# Mutational analysis of a minibinder against a Bacteroidales DUF4248 protein

The target was a DUF4248 domain-containing protein from Bacteroidales.

Target sequence: MRKQSKVFIKKTFYYMNEPNFRIRPYSKRELAKLYFPDTNNEESAIANLRNLMKHNPDLITELKKAYYKPHNKTFTPKQTGIIVQYLGEP

Starting minibinder sequence: MPPTREERERLIEILGDIAAGEEPSEEETRDALRFIRKLLRNYRANGGVAISRRRRRLLELAEKYLPRVKRLAKEFQ

Predicted structure:
């Protein structure tokens, strides 16, 4: 394989690396957009995040222990950390 | 547990090396296999939902390269 082709192939893979994700407070709207960037409707993105979280009962249990309530519009840093632990970084 | 950011970055590097025609070391092969399995296990645990374009692409590559990584791991035994 030519030297230039190897460099191009490796660059293609390198661009898959994600920007740094920081544990901090996030709104549900903000976090849903990060997890579902291709979903244009924000309400749909929030619903998708909610459905994804529901597939993980242990995640829900840990969020409740961290005082999460479904009507809250934001996740604390601790709650965000729990979500990322179970779902992975967006 | 999903792979960490560092594990994902290492996996991407190893797969890029393989795609470029380079042979990974025994350690890199074992790491790649472990990280691919963690990635696929986490995906299944989340109900099979690909959560972002980058994650979907990484999952596709992990599935594509898994047979090659398995074969390489056997060759080191």

All structures and binding changes described here were predicted by computation, and none was observed experimentally.

## The target loops around Glu18 and Asp38

With Glu9Arg/Arg53Leu included, the binder was predicted to outbind the starting sequence by a wide margin. In binder helix 1, Glu9 had rested against target Asn17, whereas Arg9 hydrogen-bonded to target Asn20. In helix 3, Leu53 replaced a salt bridge to target Asp38 with packing and a backbone hydrogen bond to the same residue. Removing a negative charge near target Glu18 may have helped, but neither mutation could be credited alone. This design became the template, the best sequence so far and the basis for further mutation.

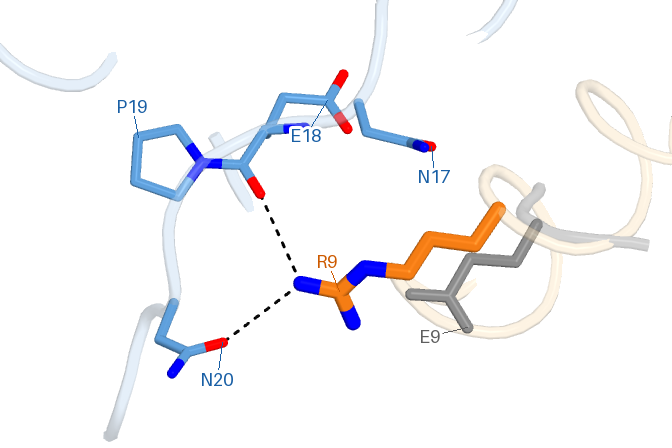
Glu9Arg beside target Asn17, Glu18, Pro19 and Asn20, with the old side chain in gray, the new one in orange and target residues in blue. Only one of the repeated predictions is pictured each time, with dashes for its possible hydrogen bonds; only those that persist from model to model count as bonds in the text.

The Arg54Met/Leu58Lys mutant was classified as strongly reducing predicted affinity. Both helix 3 positions still touched target Met16, but Met54 lost the arginine's hydrogen bond to the backbone of target Tyr15. Lys58 added a hydrogen bond to the Met16 backbone and a salt bridge to target Glu18. These gains apparently did not repay the lost bond or the cost of placing a charge against methionine.

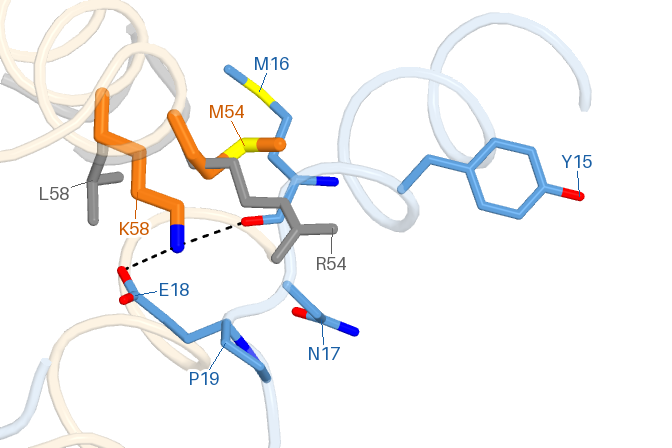
Arg54Met/Leu58Lys beside target residues Tyr15 to Pro19.

The computed consequence of Ser52Tyr was greatly weakened binding. Ser52, in the binder loop before helix 3, had lain against target Pro37. The mutant could not be placed reliably on the target, so a lack of room for the aromatic ring remained only a conjecture.

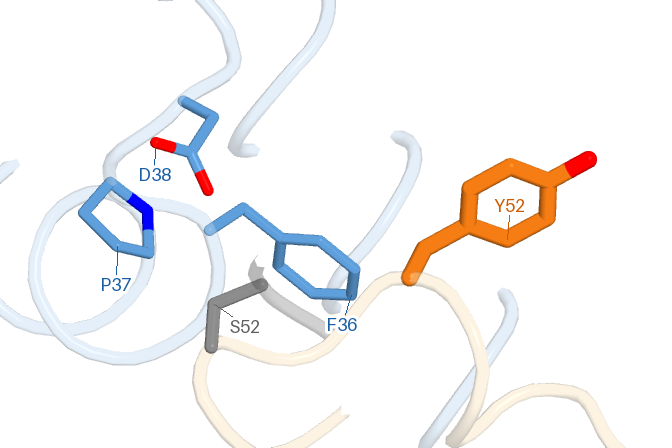
Ser52Tyr laid onto the template's pose, with target Phe36, Pro37 and Asp38.

Carrying Arg9Asn, the binder was expected to far outperform the template. Arg9 had reached to target Asn20, while the shorter Asn9 settled against target Asn17 and hydrogen-bonded to the backbone of target Glu18. Binder Thr4 and Arg54 also gained packing against target Glu89 and Glu18, respectively. A compact, neutral amide seemed well matched to the main chain of this loop. The design, with Asn9 and Leu53, became the template.

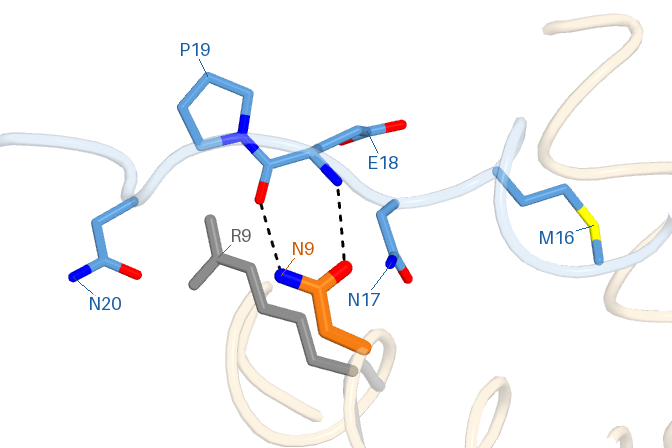
Arg9Asn beside target residues Met16 to Asn20.

Asn9Leu was classed as sharply lowering modelled affinity. Leucine resembles asparagine in size, but its side chain cannot form hydrogen bonds, and it kept no stable contact with the target. Binder Arg5 also lost its salt bridge to target Glu18 and its contact with target Phe21. This suggested that the amide's polarity mattered more than its bulk.

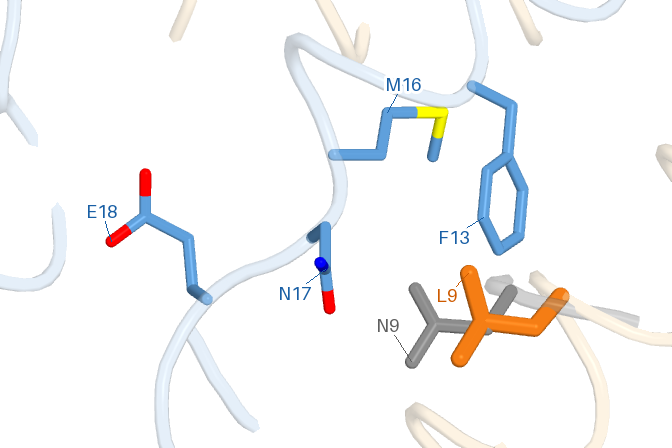
Asn9Leu with target Phe13, Met16, Asn17 and Glu18.

## The aromatic surfaces and their margins

The predicted result of Leu15Phe was preserved binding, and the template was retained. Both side chains reached from helix 1 to target Phe13, with no contacts changed elsewhere. The aromatic ring apparently offered little that leucine did not already supply.

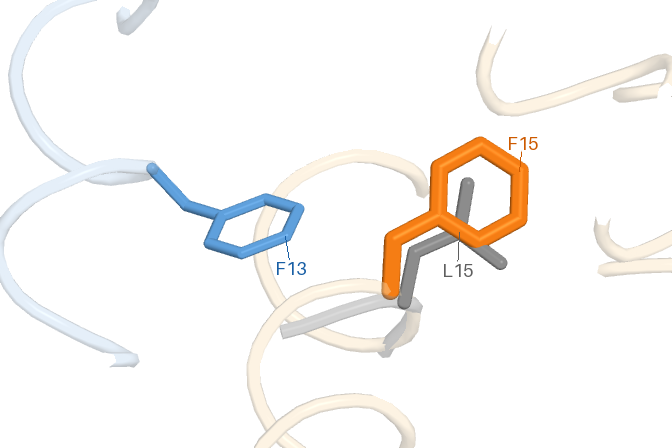
Leu15Phe beside target Phe13.

With Ile51Leu in place, the binder was predicted to track the template closely. Either isomer in this binder loop lay against target Tyr35 and Phe36, suggesting some tolerance of hydrophobic shape. In helix 2, Asn42 and Asn46 lost their hydrogen bonds to the target while Asn46 gained contact with target Leu52, with little net effect. The mutation was not kept.

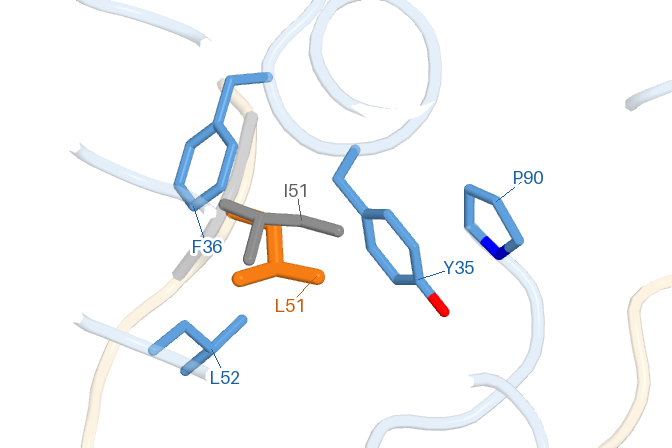
Ile51Leu with target Tyr35, Phe36, Leu52 and Pro90.

The Glu22Gln/Leu61Tyr design was computed to be affinity-reducing. In the loop after helix 1, Glu22 had touched target Lys6 and formed a salt bridge with target Lys10; Gln22 offered only a hydrogen bond to Lys10. Tyr61 in helix 3 kept the leucine's contacts with target Phe13 and Met16, while binder Arg55 lost its bond to the backbone of target Glu89. Either the missing charge or the larger, more polar ring could have been responsible.

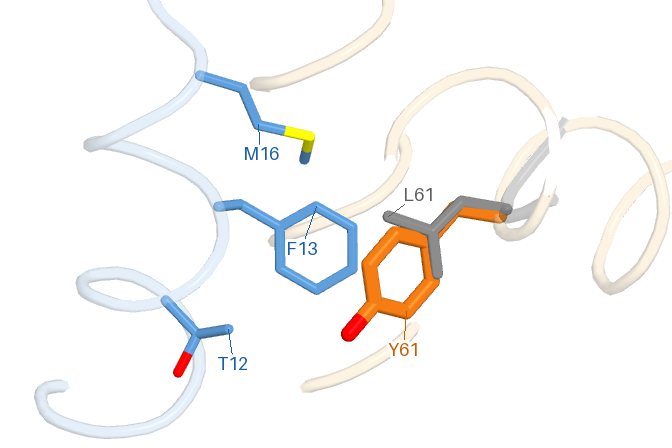
Leu61Tyr with target Thr12, Phe13 and Met16.

Glu6Lys left modelled binding essentially unchanged and was not adopted. This helix 1 position only grazed target Asn20 with either side chain, which probably explained why a charge reversal mattered so little.

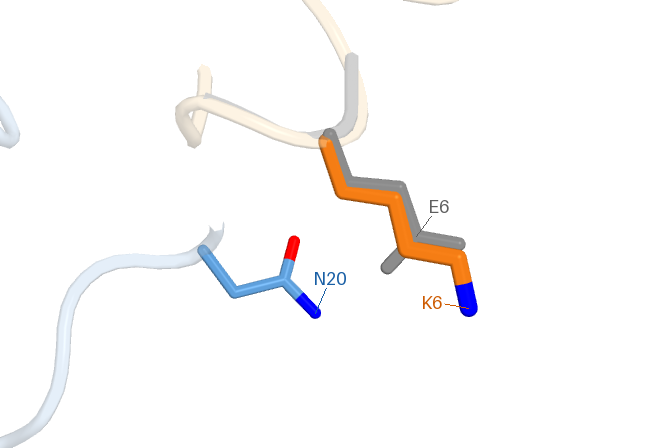
Glu6Lys near target Asn20.

When Ile12Ser/Leu53Ala was included, the binder was predicted to underperform the template. Ile12 in helix 1 had nestled among target Phe13, Tyr14 and Met16. Serine kept the Met16 contact and hydrogen-bonded to the Phe13 backbone, but gave up the aromatic packing. Ala53 retained the backbone bond to target Asp38 without packing against it. Lost nonpolar surface was a plausible cause, although the two mutations were not separated.

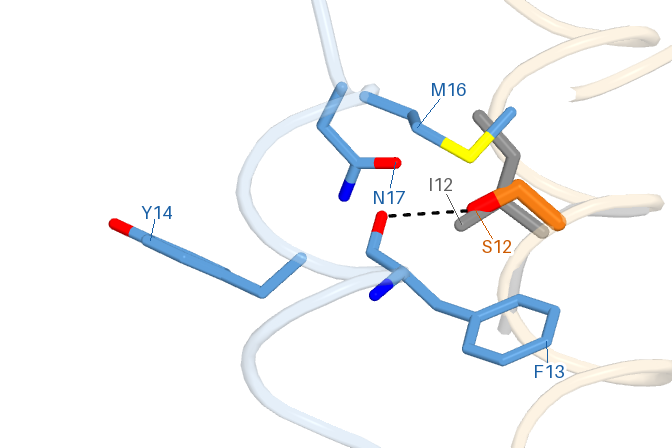
Ile12Ser with target Phe13, Tyr14, Met16 and Asn17.

The Asn9Ala/Leu53Ser mutant was classified as much lower in predicted affinity. Ala9 scarcely reached target Asn17 and lost the bond to the backbone of target Glu18. Ser53 kept the backbone bond to target Asp38 and added a side-chain hydrogen bond to it. In light of Asn9Leu, removal of the amide was a likely contributor, though a cost from Ser53 could not be excluded.

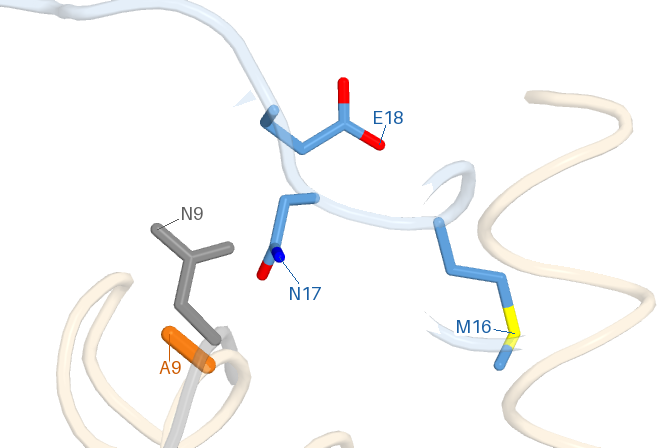
Asn9Ala with target Met16, Asn17 and Glu18.

## The target's first helix and the surface near Asn56

The expected consequence of Glu13Ile/Glu22Asp was preserved binding, so the template stood. Binder position 13, in helix 1, only brushed target Tyr14 before and after. Asp22 formed salt bridges with target Lys6 and Lys10, consistent with negative charge mattering more here than side-chain length.

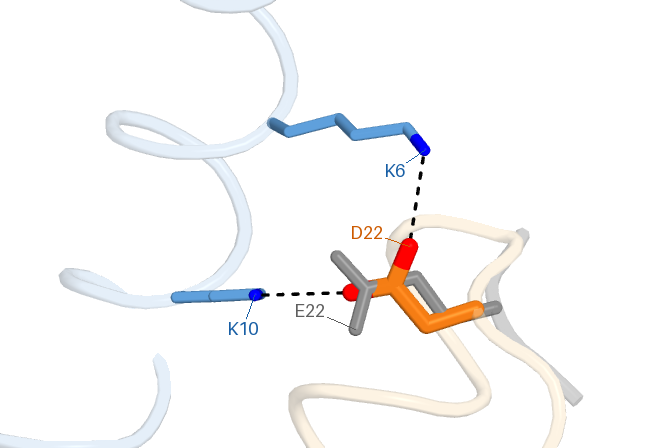
Glu22Asp beside target Lys6 and Lys10.

A binder bearing Ala20Gln was predicted to fall short of the template. Ala20, at the end of helix 1, had fitted against target Lys6, Ile9 and Lys10. Glutamine hydrogen-bonded to the Lys6 backbone but packed only against Lys10, and binder Glu22 lost its salt bridge to that lysine. The longer side chain seemed to disturb both a close fit and the neighbouring ion pair.

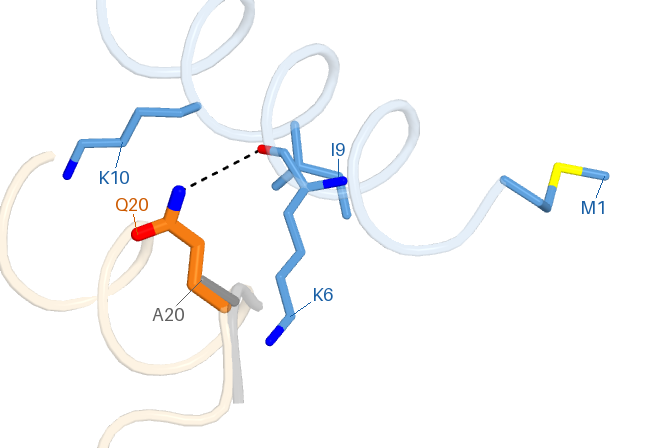
Ala20Gln with target Met1, Lys6, Ile9 and Lys10.

Asn46Arg/Ile51Lys was computed to be strongly affinity-reducing. Asn46 in helix 2 had hydrogen-bonded to target Asn56 and touched target Leu87, while Ile51 had covered target Tyr35 and Phe36. No dependable binding arrangement emerged for the mutant. Long cationic side chains may have suited these uncharged sites poorly, but there were no new contacts against which to check this.

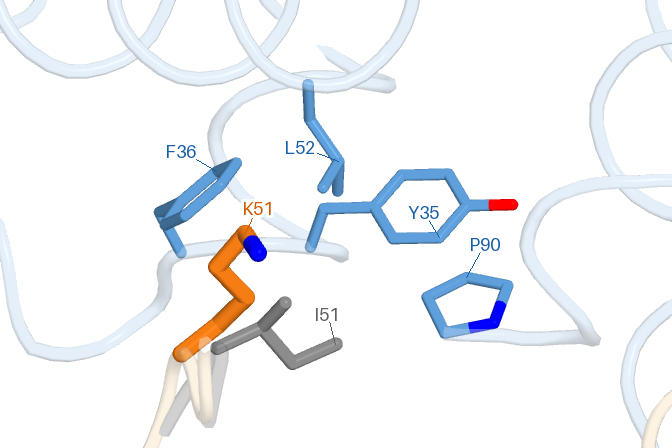
Ile51Lys laid onto the template's pose, with target Tyr35, Phe36, Leu52 and Pro90.

The modelled effect of Arg57Leu was weakened binding. Arg57 in helix 3 had packed against target Met16, and leucine extended this contact to target Thr12 and Phe13. Local packing therefore did not explain the result. The cause may have lain near the binder's N-terminus where, despite some new contacts, Arg5 lost its salt bridge to target Glu18 and its contact with target Phe21.

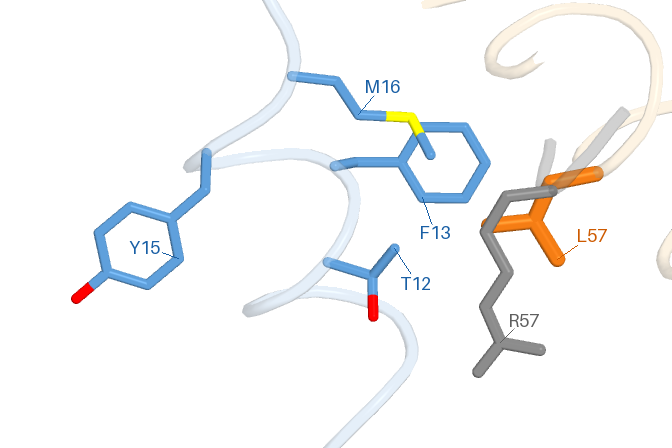
Arg57Leu with target Thr12, Phe13, Tyr15 and Met16.

With Gly16Val, the binder was expected to bind far more weakly than the template. Gly16 in helix 1 had lightly approached target Ile9, Lys10 and Phe13, whereas valine pressed against target Lys6, Ile9 and Lys10. Contacts elsewhere shifted as they had with Arg57Leu. The branched side chain may have wedged apart two closely set helices, making the added contact a burden.

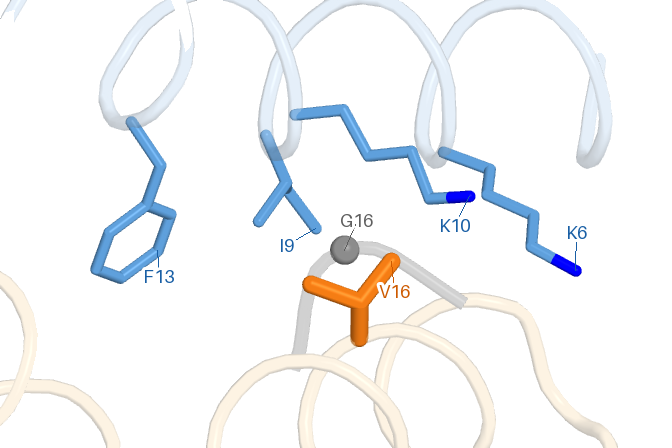
Gly16Val with target Lys6, Ile9, Lys10 and Phe13.

## The target's C-terminus and loops

The Pro2Ala/Arg57Lys design was classed as greatly reducing predicted affinity. Near the binder's N-terminus, Pro2 had lain across target Gln85, Leu87 and Gly88, but alanine made only a backbone-to-backbone hydrogen bond with Gln85. Lys57 preserved the contact with target Met16. Loss of the proline's packing and rigidity was the more visible explanation, although replacing Arg57 had already been unfavorable with leucine.

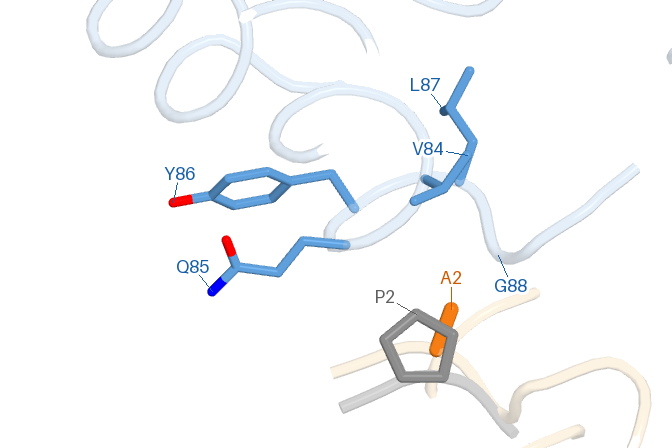
Pro2Ala beside target residues Val84 to Gly88.

Asn9Ile resulted in much weaker computed binding. Isoleucine made only marginal contact with target Asn17 and lost the hydrogen bond to the backbone of target Glu18. Binder Arg5 also moved its salt bridge from Glu18 to target Glu89. As with leucine, a hydrocarbon appeared unable to stand in for the amide.

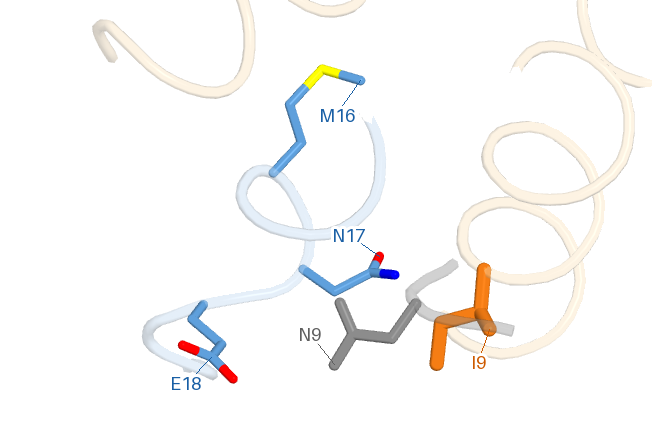
Asn9Ile with target Met16, Asn17 and Glu18.

With Leu53Tyr included, the binder was predicted to perform about as well as the template, which was retained. Like leucine, tyrosine lay against target Asp38 and hydrogen-bonded to it through the binder backbone. That bond had also survived with alanine and serine, so it seemed largely independent of the side chain.

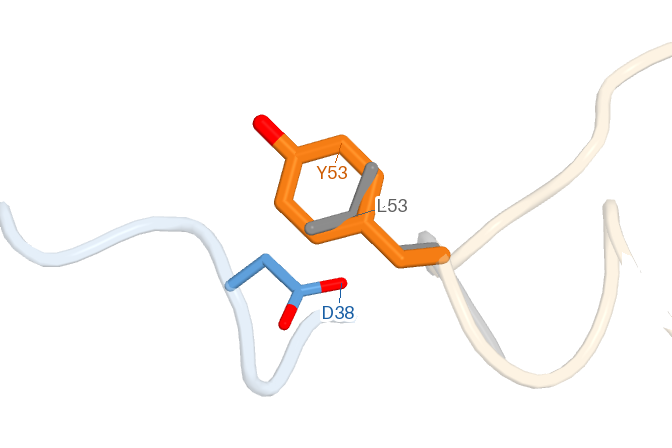
Leu53Tyr beside target Asp38.

## The interface as a whole

The best design carried Glu9Asn/Arg53Leu relative to the starting sequence. It was predicted to bind far better than that sequence, and its interface was modelled with confidence.

Final sequence: MPPTREERNRLIEILGDIAAGEEPSEEETRDALRFIRKLLRNYRANGGVAISLRRRRLLELAEKYLPRVKRLAKEFQ

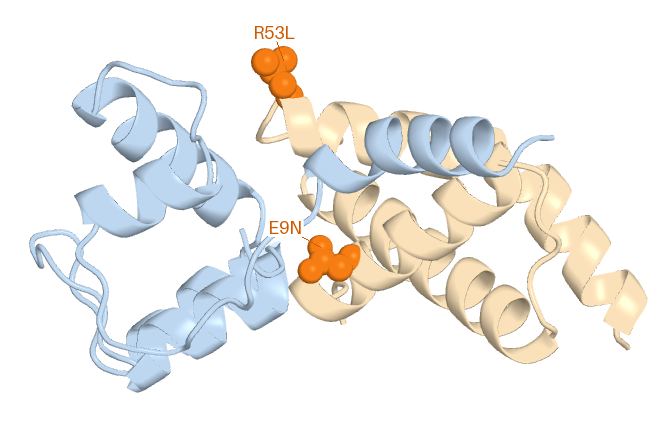
The whole final complex, with the target in pale blue, the binder in pale orange and the Glu9Asn/Arg53Leu side chains as orange spheres.

The predictions most clearly favored asparagine at binder position 9, hydrogen-bonded to the backbone of target Glu18, over arginine or an aliphatic residue. Around it, binder Arg5, Arg8 and Arg54 paired with the Glu18 side chain. The target's Phe13 and Met16 surface was covered by nonpolar residues at binder positions 12, 15, 19 and 61, together with Arg57, which was preferred to leucine. Near target Lys6 and Lys10, the predictions favored the small Gly16 and Ala20, and probably an acid at position 22. They also favored serine over tyrosine at position 52 and accepted isoleucine or leucine at 51. Support for Pro2, Ile12, Asn46, Arg54, Leu58 and Leu61 was less direct, since it came from paired mutations.

Binder positions 6, 13, 15 and 53 tolerated substitution without predicted gain. The changes to avoid were added bulk at positions 16, 20 and 52, loss of the amide at 9 and, more tentatively, new positive charges against the target's hydrophobic surfaces.